Supplementary note: edits to a 94-residue minibinder against a DUF4942 domain-containing protein from Pseudomonas

The target is a DUF4942 domain-containing protein from Pseudomonas, and the sequence shown may be one domain of it. All structures and binding outcomes described here come from computation; none has been measured.

Target sequence: MNADTGNAAYLGTIASMVAFLPGLSNEERTDVQNVLLDAQLFAGRQFDFKTQWGTWMYYYRSRLKARGIQQKGVVLGDSLVVSSVDDLLQATFKVSHPADRKRLGDMVQRAVAAMGVGQAAESYFQRGFDQGRLGSFQIVPCEKYELGRMLLLLCSLHLSVDDHAPGRRRLLFHFKGGSYIFDSKVYATHRDEVMRYLDGRALGLVRSASI

Starting binder sequence: GVKKIDKEELKKLSPNEQAIVLSKHYQKAINELLEKVVEEGDEDIKDFIYGIDDIASDAKSMRLALKRIIDALENSDNEILQEKAREIREIVFN

Structure prediction before any mutation:
């Protein structure tokens, strides 16, 4: 059995983490990491993840479809004004569990903590640090539910400041996402294309983590 | 579900608070349409509507996205989607 290099990985040059529930082989984890990184790099060549968040998401999702990853459901979006770290954590919990996917939602919460989203928000609430510390985040918990099939829960978060509130610092929180099916047989017909695109582009862009 | 906004109470709010209230309202309306699209839409409708939802990122873009989604669904061949879109249009825009 392979030694554990962690149950998660930071992907790419953006604030992005894939997180794996138990049961995926090393090959399955690698395939998921690669297809997500392929989509990130494709979208990122044309659009900025932080300042062009919606358009980046559209091209990211379209690239996943081009690689055989089908969206099977929507994670309903939300737009909230949050005034504290506690409000932010409640918002992420609320939106990450609406599909009766508690284990995936719990993994989102662990990834939010590991990525320092709460710390960045706390710096804003306490010290007023600007948009350079806040921005867009991507968290993709992944669950194997049968041989050769994984569910990816794409969760994209956008945090921006709202400086209009007298006497109080606030964040504007946006959440968008969707559930996707990774079918190993379908992906296998695209793997060579993904690997060719990543050749020379992916060096050092996957960093293992334990969450 | 999404409910009509009390326009007189909305007018009492500052412009910033009006934008926040409207943003939440539009997102809730979009969500009700997305739920129906998941249940009733074919893959082409789903892909189109999901794409419009992806780019709706603030109150103004959400309002425009909502109108685009409603128009697309009212012009679809699916009577259930047509009816839901007309319902949401009446609640949000009338």
């Amino acid at each position: 059995m392979n030694a554990d290099t962690g149950n998660a990985a930071y992907l790419g040059t953006i604030a992005s983490m894939v997180a794996f529930l138990p049961g995926l082989s090393n090959e399955e984890r690698t395939d998921v990491q690669n297809v997500l990184l392929d989509a990130q790099l494709f979208a990122g060549r044309q659009f900025d993840f932080k300042t062009q968040w919606g358009t980046w998401m559209y091209y990211y999702r379209s690239r996943l479809k081009a690689r055989g990853i089908q969206q099977k459901g929507v994670v309903l979006g939300d737009s909230l004004v949050v005034s504290s770290v506690d409000d932010l954590l409640q918002a992420t919990f609320k939106v990450s569990h609406p599909a009766d996917r508690k284990r995936l939602g719990d993994m989102v919460q662990r990834a939010v903590a590991a990525m320092g989203v709460g710390q960045a928000a706390e710096s804003y609430f306490q010290r007023g640090f600007d948009q350079g510390r806040l921005g867009s985040f991507q968290i993709v918990p992944c669950e194997k539910y049968e041989l050769g099939r994984m569910l990816l829960l794409l969760c994209s978060l956008h945090l921006s400041v709202d400086d209009h509130a007298p006497g109080r610092r606030r964040l504007l929180f946006h959440f968008k996402g969707g559930s996707y099916i990774f079918d190993s047989k379908v992906y296998a017909t695209h793997r060579d294309e993904v690997m060719r695109y990543l050749d020379g582009r992916a060096l050092g862009l996957v960093r293992s983590a334990s969450i | 579900g999404v409910k009509k906004i009390d326009k007189e109470e909305l007018k009492k709010l500052s412009p910033n608070e009006q934008a926040i209230v409207l943003s939440k309202h539009y997102q809730k309306a979009i969500n009700e349409l997305l739920e129906k699209v998941v249940e009733e839409g074919d893959e082409d409708i789903k892909d189109f509507i999901y794409g419009i939802d992806d780019i709706a990122s603030d109150a103004k873009s959400m309002r425009l996205a909502l109108k685009r989604i409603i128009d697309a669904l009212e012009n679809s061949d699916n009577e259930i989607l047509q009816e839901k879109a007309r319902e949401i249009r009446e609640i949000v825009f009338n």

The site on the target combines helical residues (W53, G54, T55, M57, Y58, R61, K65), strand residues (K72, G73, V74, L76, V81, L172, H174, K176) and loop residues (Q70, Q71, G77, S79, D162, H164, R170). It therefore offers a hydrophobic strip, centred on V74, L76, V81 and L172, with many basic side chains around it and an acid, D162, towards one side. The starting binder has no pose that the model trusts, so its own contacts cannot be described. Each mutant below is compared with the working design, meaning the best design up to that point.

The first mutant is N31V, on binder helix 2. N31V: binding is predicted to deteriorate versus the working design, which stays as it was. Neither the asparagine nor the valine has a trusted placement, so the contacts do not explain why a hydrophobic side chain fares worse here.

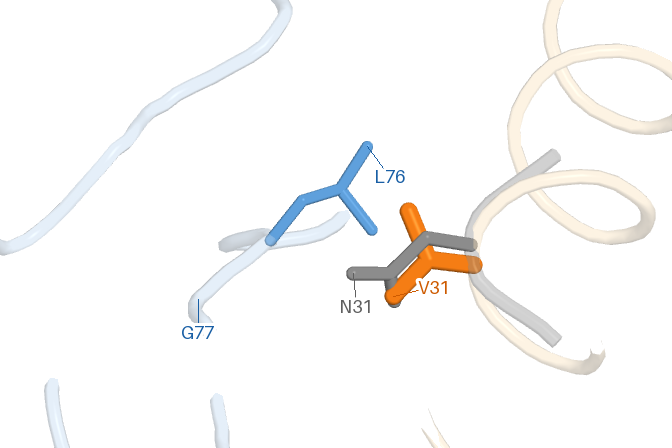
Close-up of N31V, with the old side chain in gray, the new one in orange and target residues L76 and G77 in blue. The close-ups each come from a single predicted structure, whose polar contacts are dashed; the text counts only contacts that most of the models share.

The next mutant joins two edits on binder helix 3, Y50L and D53R. Assessed together, they give a binder that is predicted to underperform the working design, and neither is kept. No reliable pose emerges. One possible reason is that D53R swaps a negative charge for a positive one at a site already rich in basic residues, but the pair does not show which edit does the harm.

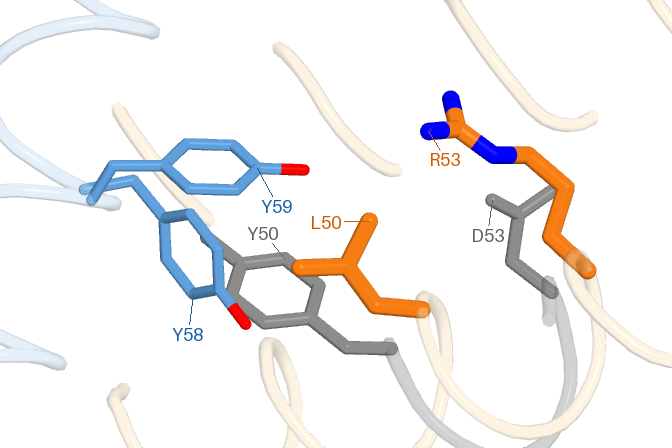
Close-up of Y50L and D53R near target residues Y58 and Y59, with the old binder laid onto the new pose.

N16S lies near the start of binder helix 2. With N16S, the association with the target is predicted to hold at about the same level, and the working design is retained. The new S16 is modelled with a hydrogen bond to target D162 and contact with H164. Serine is smaller than asparagine but also polar, which may be why the exchange is tolerated.

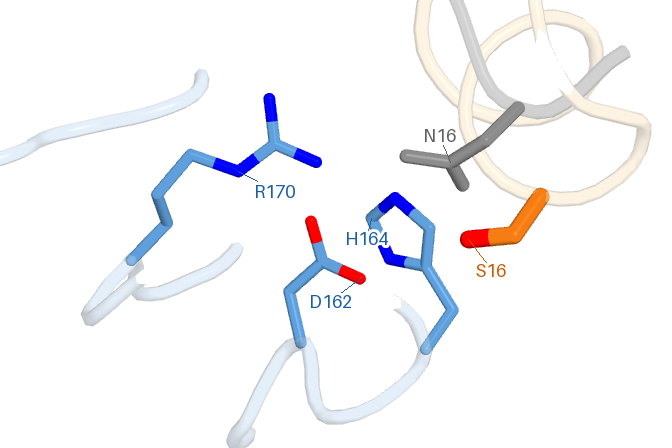
Close-up of N16S with target residues D162, H164 and R170.

Q27F on binder helix 2 is combined with G51F on helix 3. Introducing the two into the binder is predicted to decrease its affinity for the target, so both are dropped. The model settles on no dependable pose. Two bulky aromatic rings, one of them replacing a glycine, may simply crowd the binder, though their effects cannot be separated.

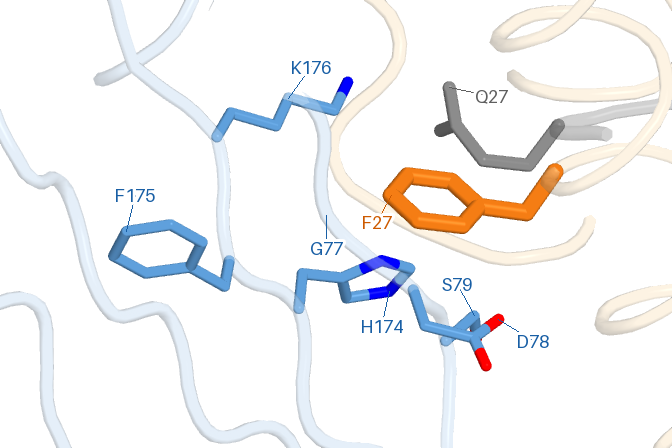
Close-up of Q27F with target residues G77, D78, S79, H174, F175 and K176.

N31D on binder helix 2 is paired with D47T on helix 3. The N31D, D47T variant, set against the working design, is predicted to be a weaker binder of the target, and the working design is unchanged. There is no trustworthy interface to inspect. D47T gives up a negative charge facing a largely basic site, which may contribute, but N31D changes at the same time.

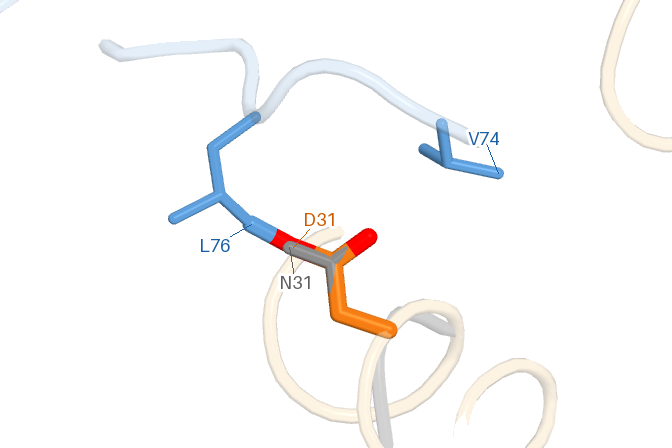
Close-up of N31D with target residues V74 and L76, the old binder laid onto the new pose.

I20E is a single edit in binder helix 2. I20E: binding is predicted to deteriorate versus the working design, and the isoleucine stays. The pose is uncertain, but it places this position in the neighbourhood of target V81 and L172. A charged glutamate is probably a poor partner for such hydrophobic side chains.

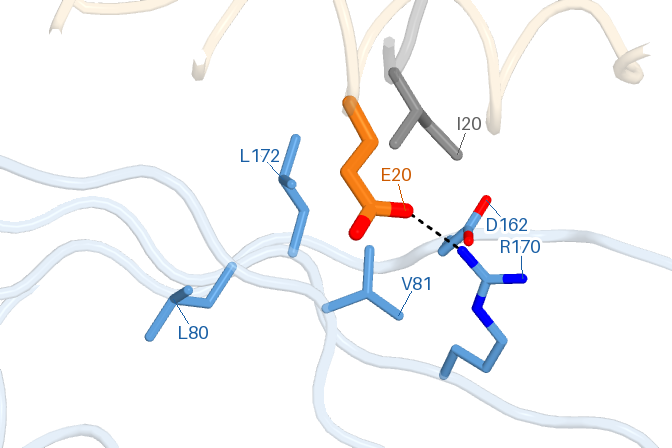
Close-up of I20E with target residues L80, V81, D162, R170 and L172.

A56Q falls in the loop after binder helix 3. Assessed alone, A56Q gives a binder that is predicted to underperform the working design, so A56 remains. No contact can be assigned with confidence before or after the edit. The longer side chain may not fit where alanine does.

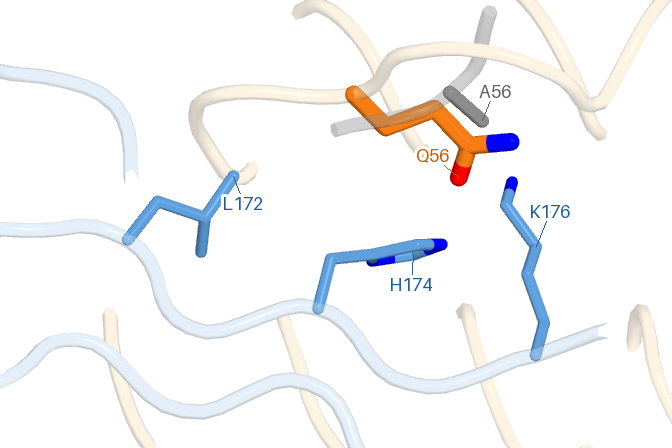
Close-up of A56Q with target residues L172, H174 and K176, the old binder laid onto the new pose.

A56R tests the same loop position with a long, positively charged side chain. With A56R, the association with the target is predicted to deteriorate, and the working design again stays. The model offers no firm placement for the arginine. Size is again a plausible reason, since arginine, like glutamine, is much larger than alanine.

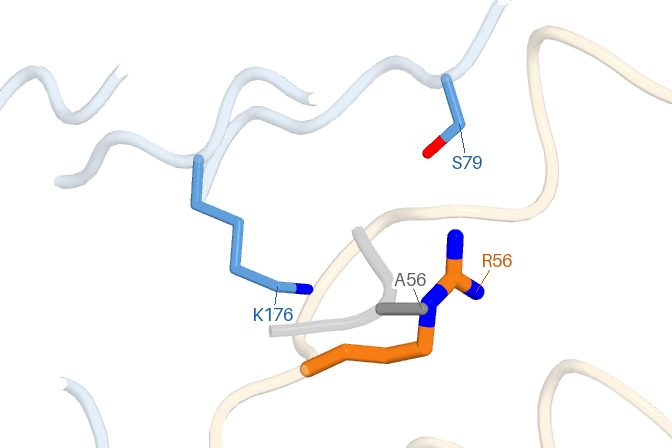
Close-up of A56R with target residues S79 and K176, the old binder laid onto the new pose.

E17S on binder helix 2 comes together with D53Y on helix 3. Introducing both into the binder is predicted to leave its affinity for the target about unchanged, and neither is carried forward. S17 makes no lasting contact with the target, whereas Y53 lies against target K176. An aromatic ring can sit favourably beside a lysine, which may help this pair hold level despite losing two acids.

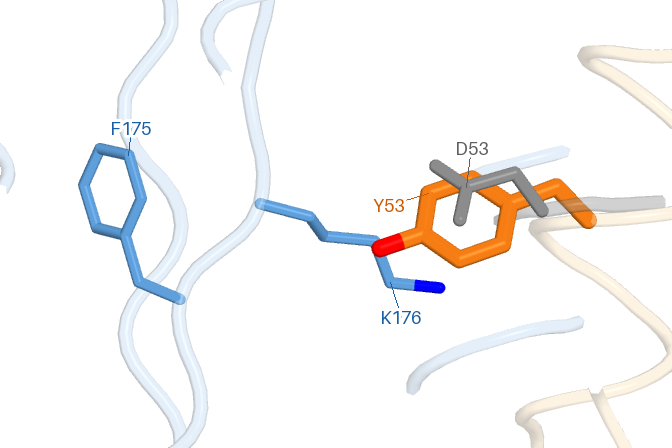
Close-up of D53Y with target residues F175 and K176.

D47I on binder helix 3 is tried with A56E in the following loop. The D47I, A56E variant, set against the working design, is predicted to be a weaker binder of the target, and both edits are set aside. No pose can be relied on. The likely costs are the charge lost at position 47 and the extra bulk at 56, but this mutant cannot apportion them.

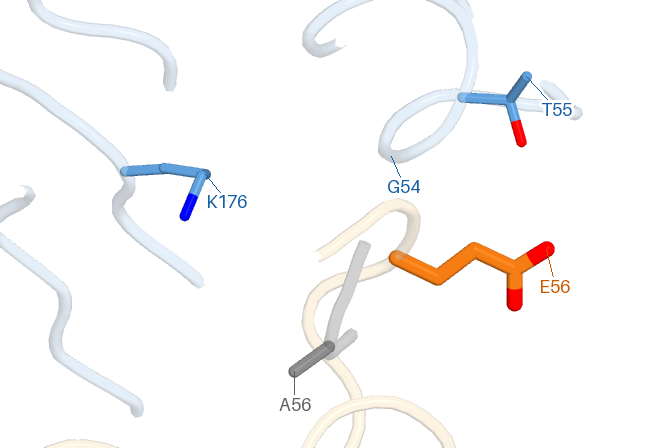
Close-up of A56E with target residues G54, T55 and K176.

L34N is a single edit in the middle of binder helix 2. L34N: binding is predicted to deteriorate versus the working design, which keeps its leucine. The model does not place either side chain reliably, though the position appears to lie near V74 and L76 of the target. Polar asparagine is probably less at home than leucine beside those hydrophobic residues.

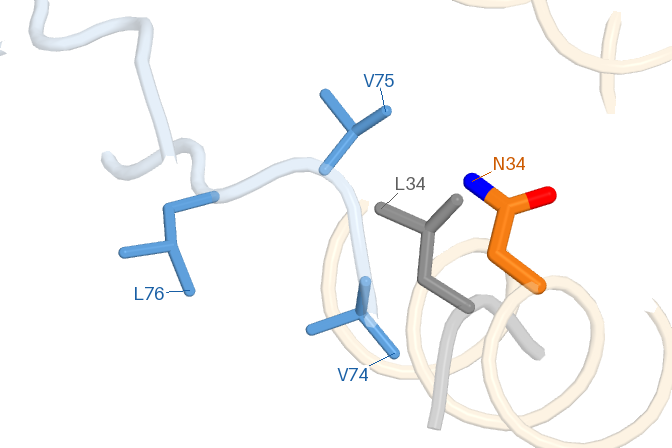
Close-up of L34N with target residues V74, V75 and L76.

Y50Q on binder helix 3 is combined with S57T in the loop after it. Assessed together, Y50Q and S57T give a binder that is predicted to outperform the working design, and both are carried forward. The model now shows Q50 against target R61 with a hydrogen bond to Q71, while T57 rests on W53. Glutamine's polar side chain suits Q71, and threonine's extra methyl may suit W53, but the gain belongs to the pair.

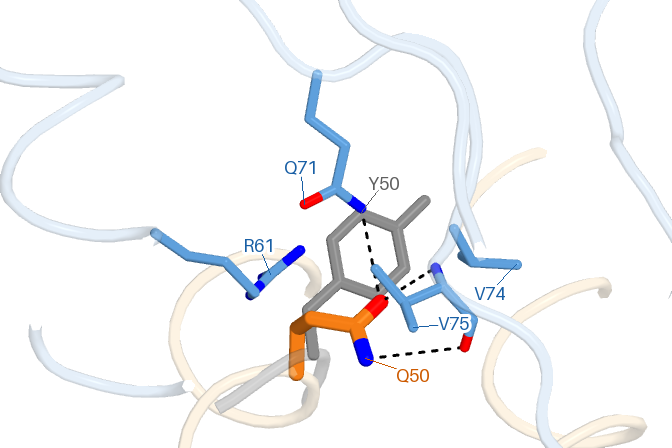
Close-up of Y50Q with target residues R61, Q71, V74 and V75.

N16V returns to the start of binder helix 2, now in the background of Q50 and T57. With N16V, the association with the target is predicted to deteriorate, and N16 is kept. In the working design N16 hydrogen-bonds to target D163; the valine mutant has no pose to trust. Valine's side chain cannot hydrogen-bond, a plausible reason for the loss and one consistent with serine being tolerated here.

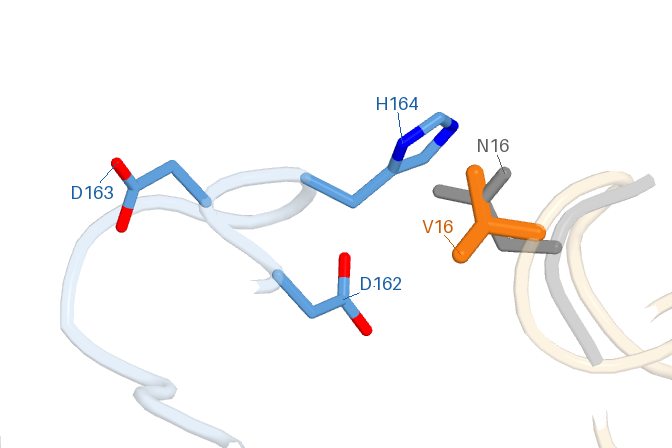
Close-up of N16V with target residues D162, D163 and H164.

D53I changes an acid on binder helix 3. Introducing D53I into the binder is predicted to decrease its affinity for the target, and D53 stays. In the working design the backbone of D53 hydrogen-bonds to target K176, and the mutant loses its confident pose. Isoleucine removes a negative charge close to that lysine, which probably matters more than the backbone bond, since any residue has a backbone.

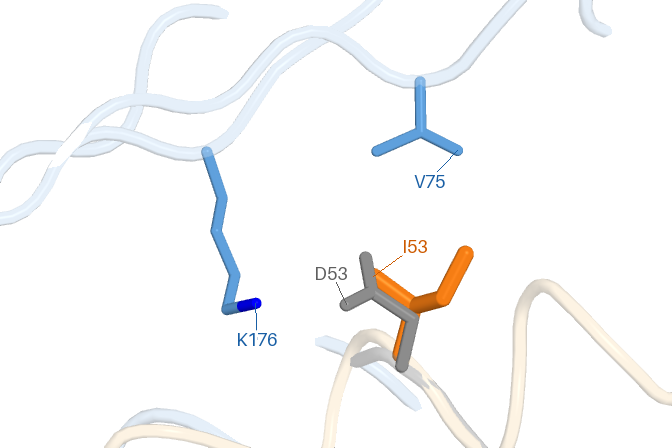
Close-up of D53I with target residues V75 and K176.

D53L makes a similar exchange at the same position. The D53L variant, set against the working design, is predicted to be a much weaker binder of the target, and it is not adopted. Here too the confident pose, with its backbone bond to K176, disappears. The lost charge is again the likely reason, but it does not explain why leucine fares so much worse than isoleucine.

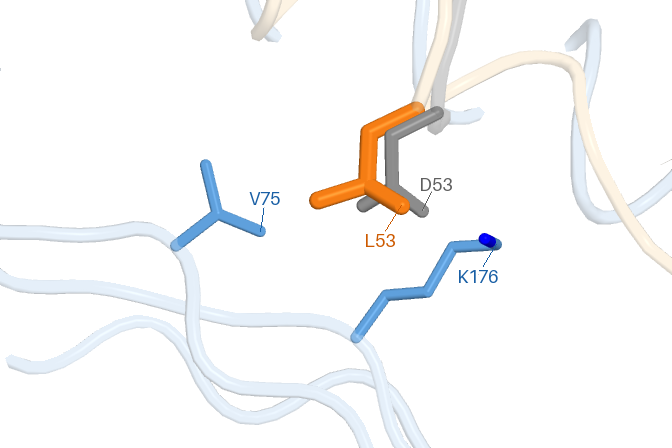
Close-up of D53L with target residues V75 and K176.

M62E sits in binder helix 4. M62E: binding is predicted to improve over the working design, and the glutamate is carried forward. The old M62 has only marginal contact with target S79 and H174, and E62 has no steady contact at all. Elsewhere, E17 gains a salt bridge with R168, E43 a hydrogen bond to Q70, and K24 contact with L80, while K24 loses its hydrogen bond to the backbone of S79 and Q27 its contact with G77. The benefit may come from this rearrangement, as nothing at position 62 itself accounts for it.

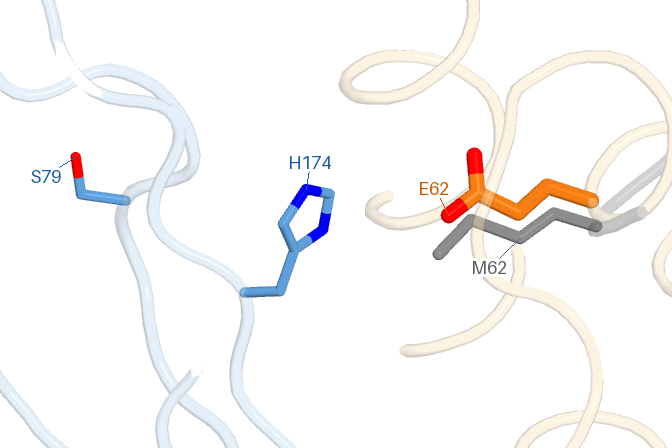
Close-up of M62E with target residues S79 and H174.

L34I swaps one hydrophobic side chain for another of the same size on binder helix 2. Assessed alone, L34I gives a binder that is predicted to underperform the working design by a wide margin, and L34 is retained. Leucine touches V74 and L76 only lightly, while isoleucine makes fuller contact with V74. S23 and Q27 also gain contacts, with S79 and with G77 and K176 respectively, but E43 loses its hydrogen bond to Q70 and Q50 its contact with R61. These changes do not explain so large a drop; the different branching of isoleucine may fit poorly.

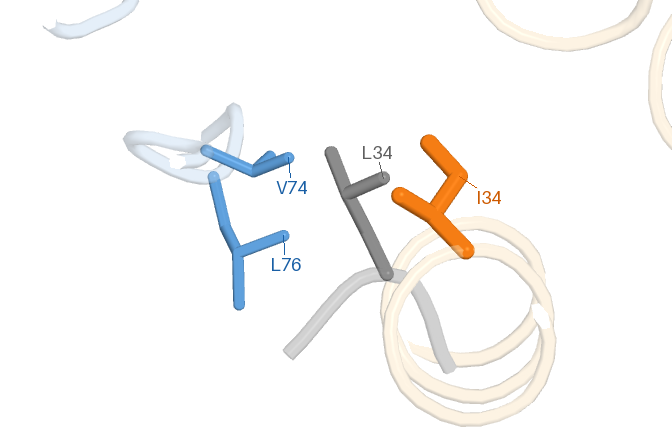
Close-up of L34I with target residues V74 and L76.

Q50F revisits position 50 on binder helix 3. With Q50F, the association with the target is predicted to improve by a large margin, and the phenylalanine is carried forward. Q50 lies against R61 and hydrogen-bonds to Q71; F50 gives up that bond and covers R61, Q71 and V74. Elsewhere, N16 gains hydrogen bonds to D162 and H164 and V38 reaches G73, while K24 loses L80 and D54 its packing on R61. An aromatic ring can pair well with both a hydrophobic valine and an arginine, which probably contributes.

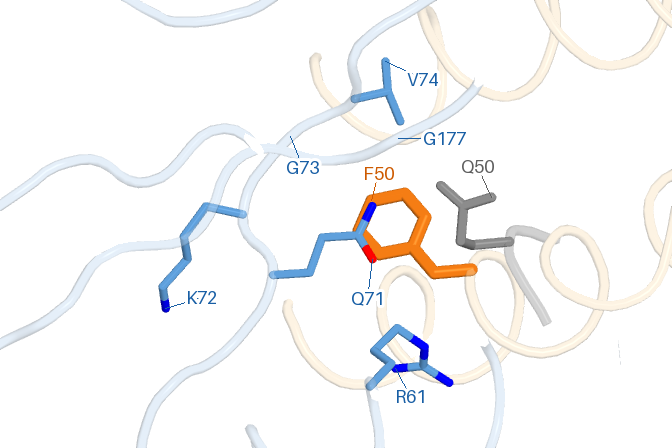
Close-up of Q50F with target residues R61, Q71, K72, G73, V74 and G177.

The Q50F mutant is the overall best design. It differs from the start by Y50F, S57T and M62E, and is predicted to bind far better than the start, with a confident interface.

Final binder sequence: GVKKIDKEELKKLSPNEQAIVLSKHYQKAINELLEKVVEEGDEDIKDFIFGIDDIATDAKSERLALKRIIDALENSDNEILQEKAREIREIVFN

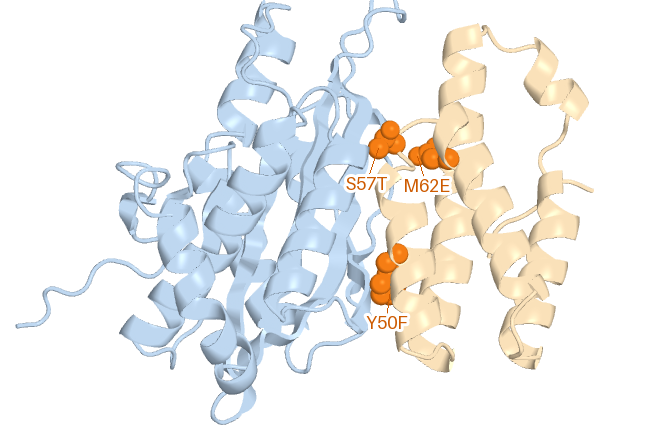
The whole final complex, with the target in pale blue, the binder in pale orange and the side chains that differ from the start as orange spheres.

Taken together, the predictions favor a binder that lays a hydrophobic face of helix 2 along the target's strands and turns acids towards its basic residues. On helix 2, I20 meets V81 and L172, L34 meets V74, N31 and E35 meet L76, and V38 meets G73 and V74. Position 34 wants leucine specifically, as both asparagine and isoleucine are predicted to be worse, and position 20 does not favor glutamate. N31 is best left alone: valine is predicted to be worse, and aspartate also fares worse, though only alongside D47T.

At the end of helix 2 near D162 and H164, position 16 needs a polar side chain that can hydrogen-bond. Asparagine and serine serve about equally, and valine does not. Nearby, E17 forms a salt bridge with R170 but also sits close to the like-charged D162, so its net value is unclear.

Helix 3 supplies the acids: E43 pairs with K72, D47 with R61 and K65, D53 with K176, and D54 with R61. Isoleucine and leucine at 53 are predicted to be harmful. Tyrosine there roughly holds level, but only together with E17S, and arginine fares worse only together with Y50L. Replacing D47 looks unfavorable, although both attempts came with a second edit. At position 50, phenylalanine is strongly favored over glutamine. It was never compared directly with the original tyrosine in the same background.

In the loop, position 56 favors small alanine, whose backbone hydrogen-bonds to K176; glutamine and arginine are each predicted to be worse, and glutamate is worse alongside D47I. T57 against W53 looks compatible, but its own contribution is untested. E62 is favored for reasons the contacts do not show. The main things to avoid are charged or polar side chains against the hydrophobic strip, loss of the acids that face the target's lysines and arginines, and bulk at position 56.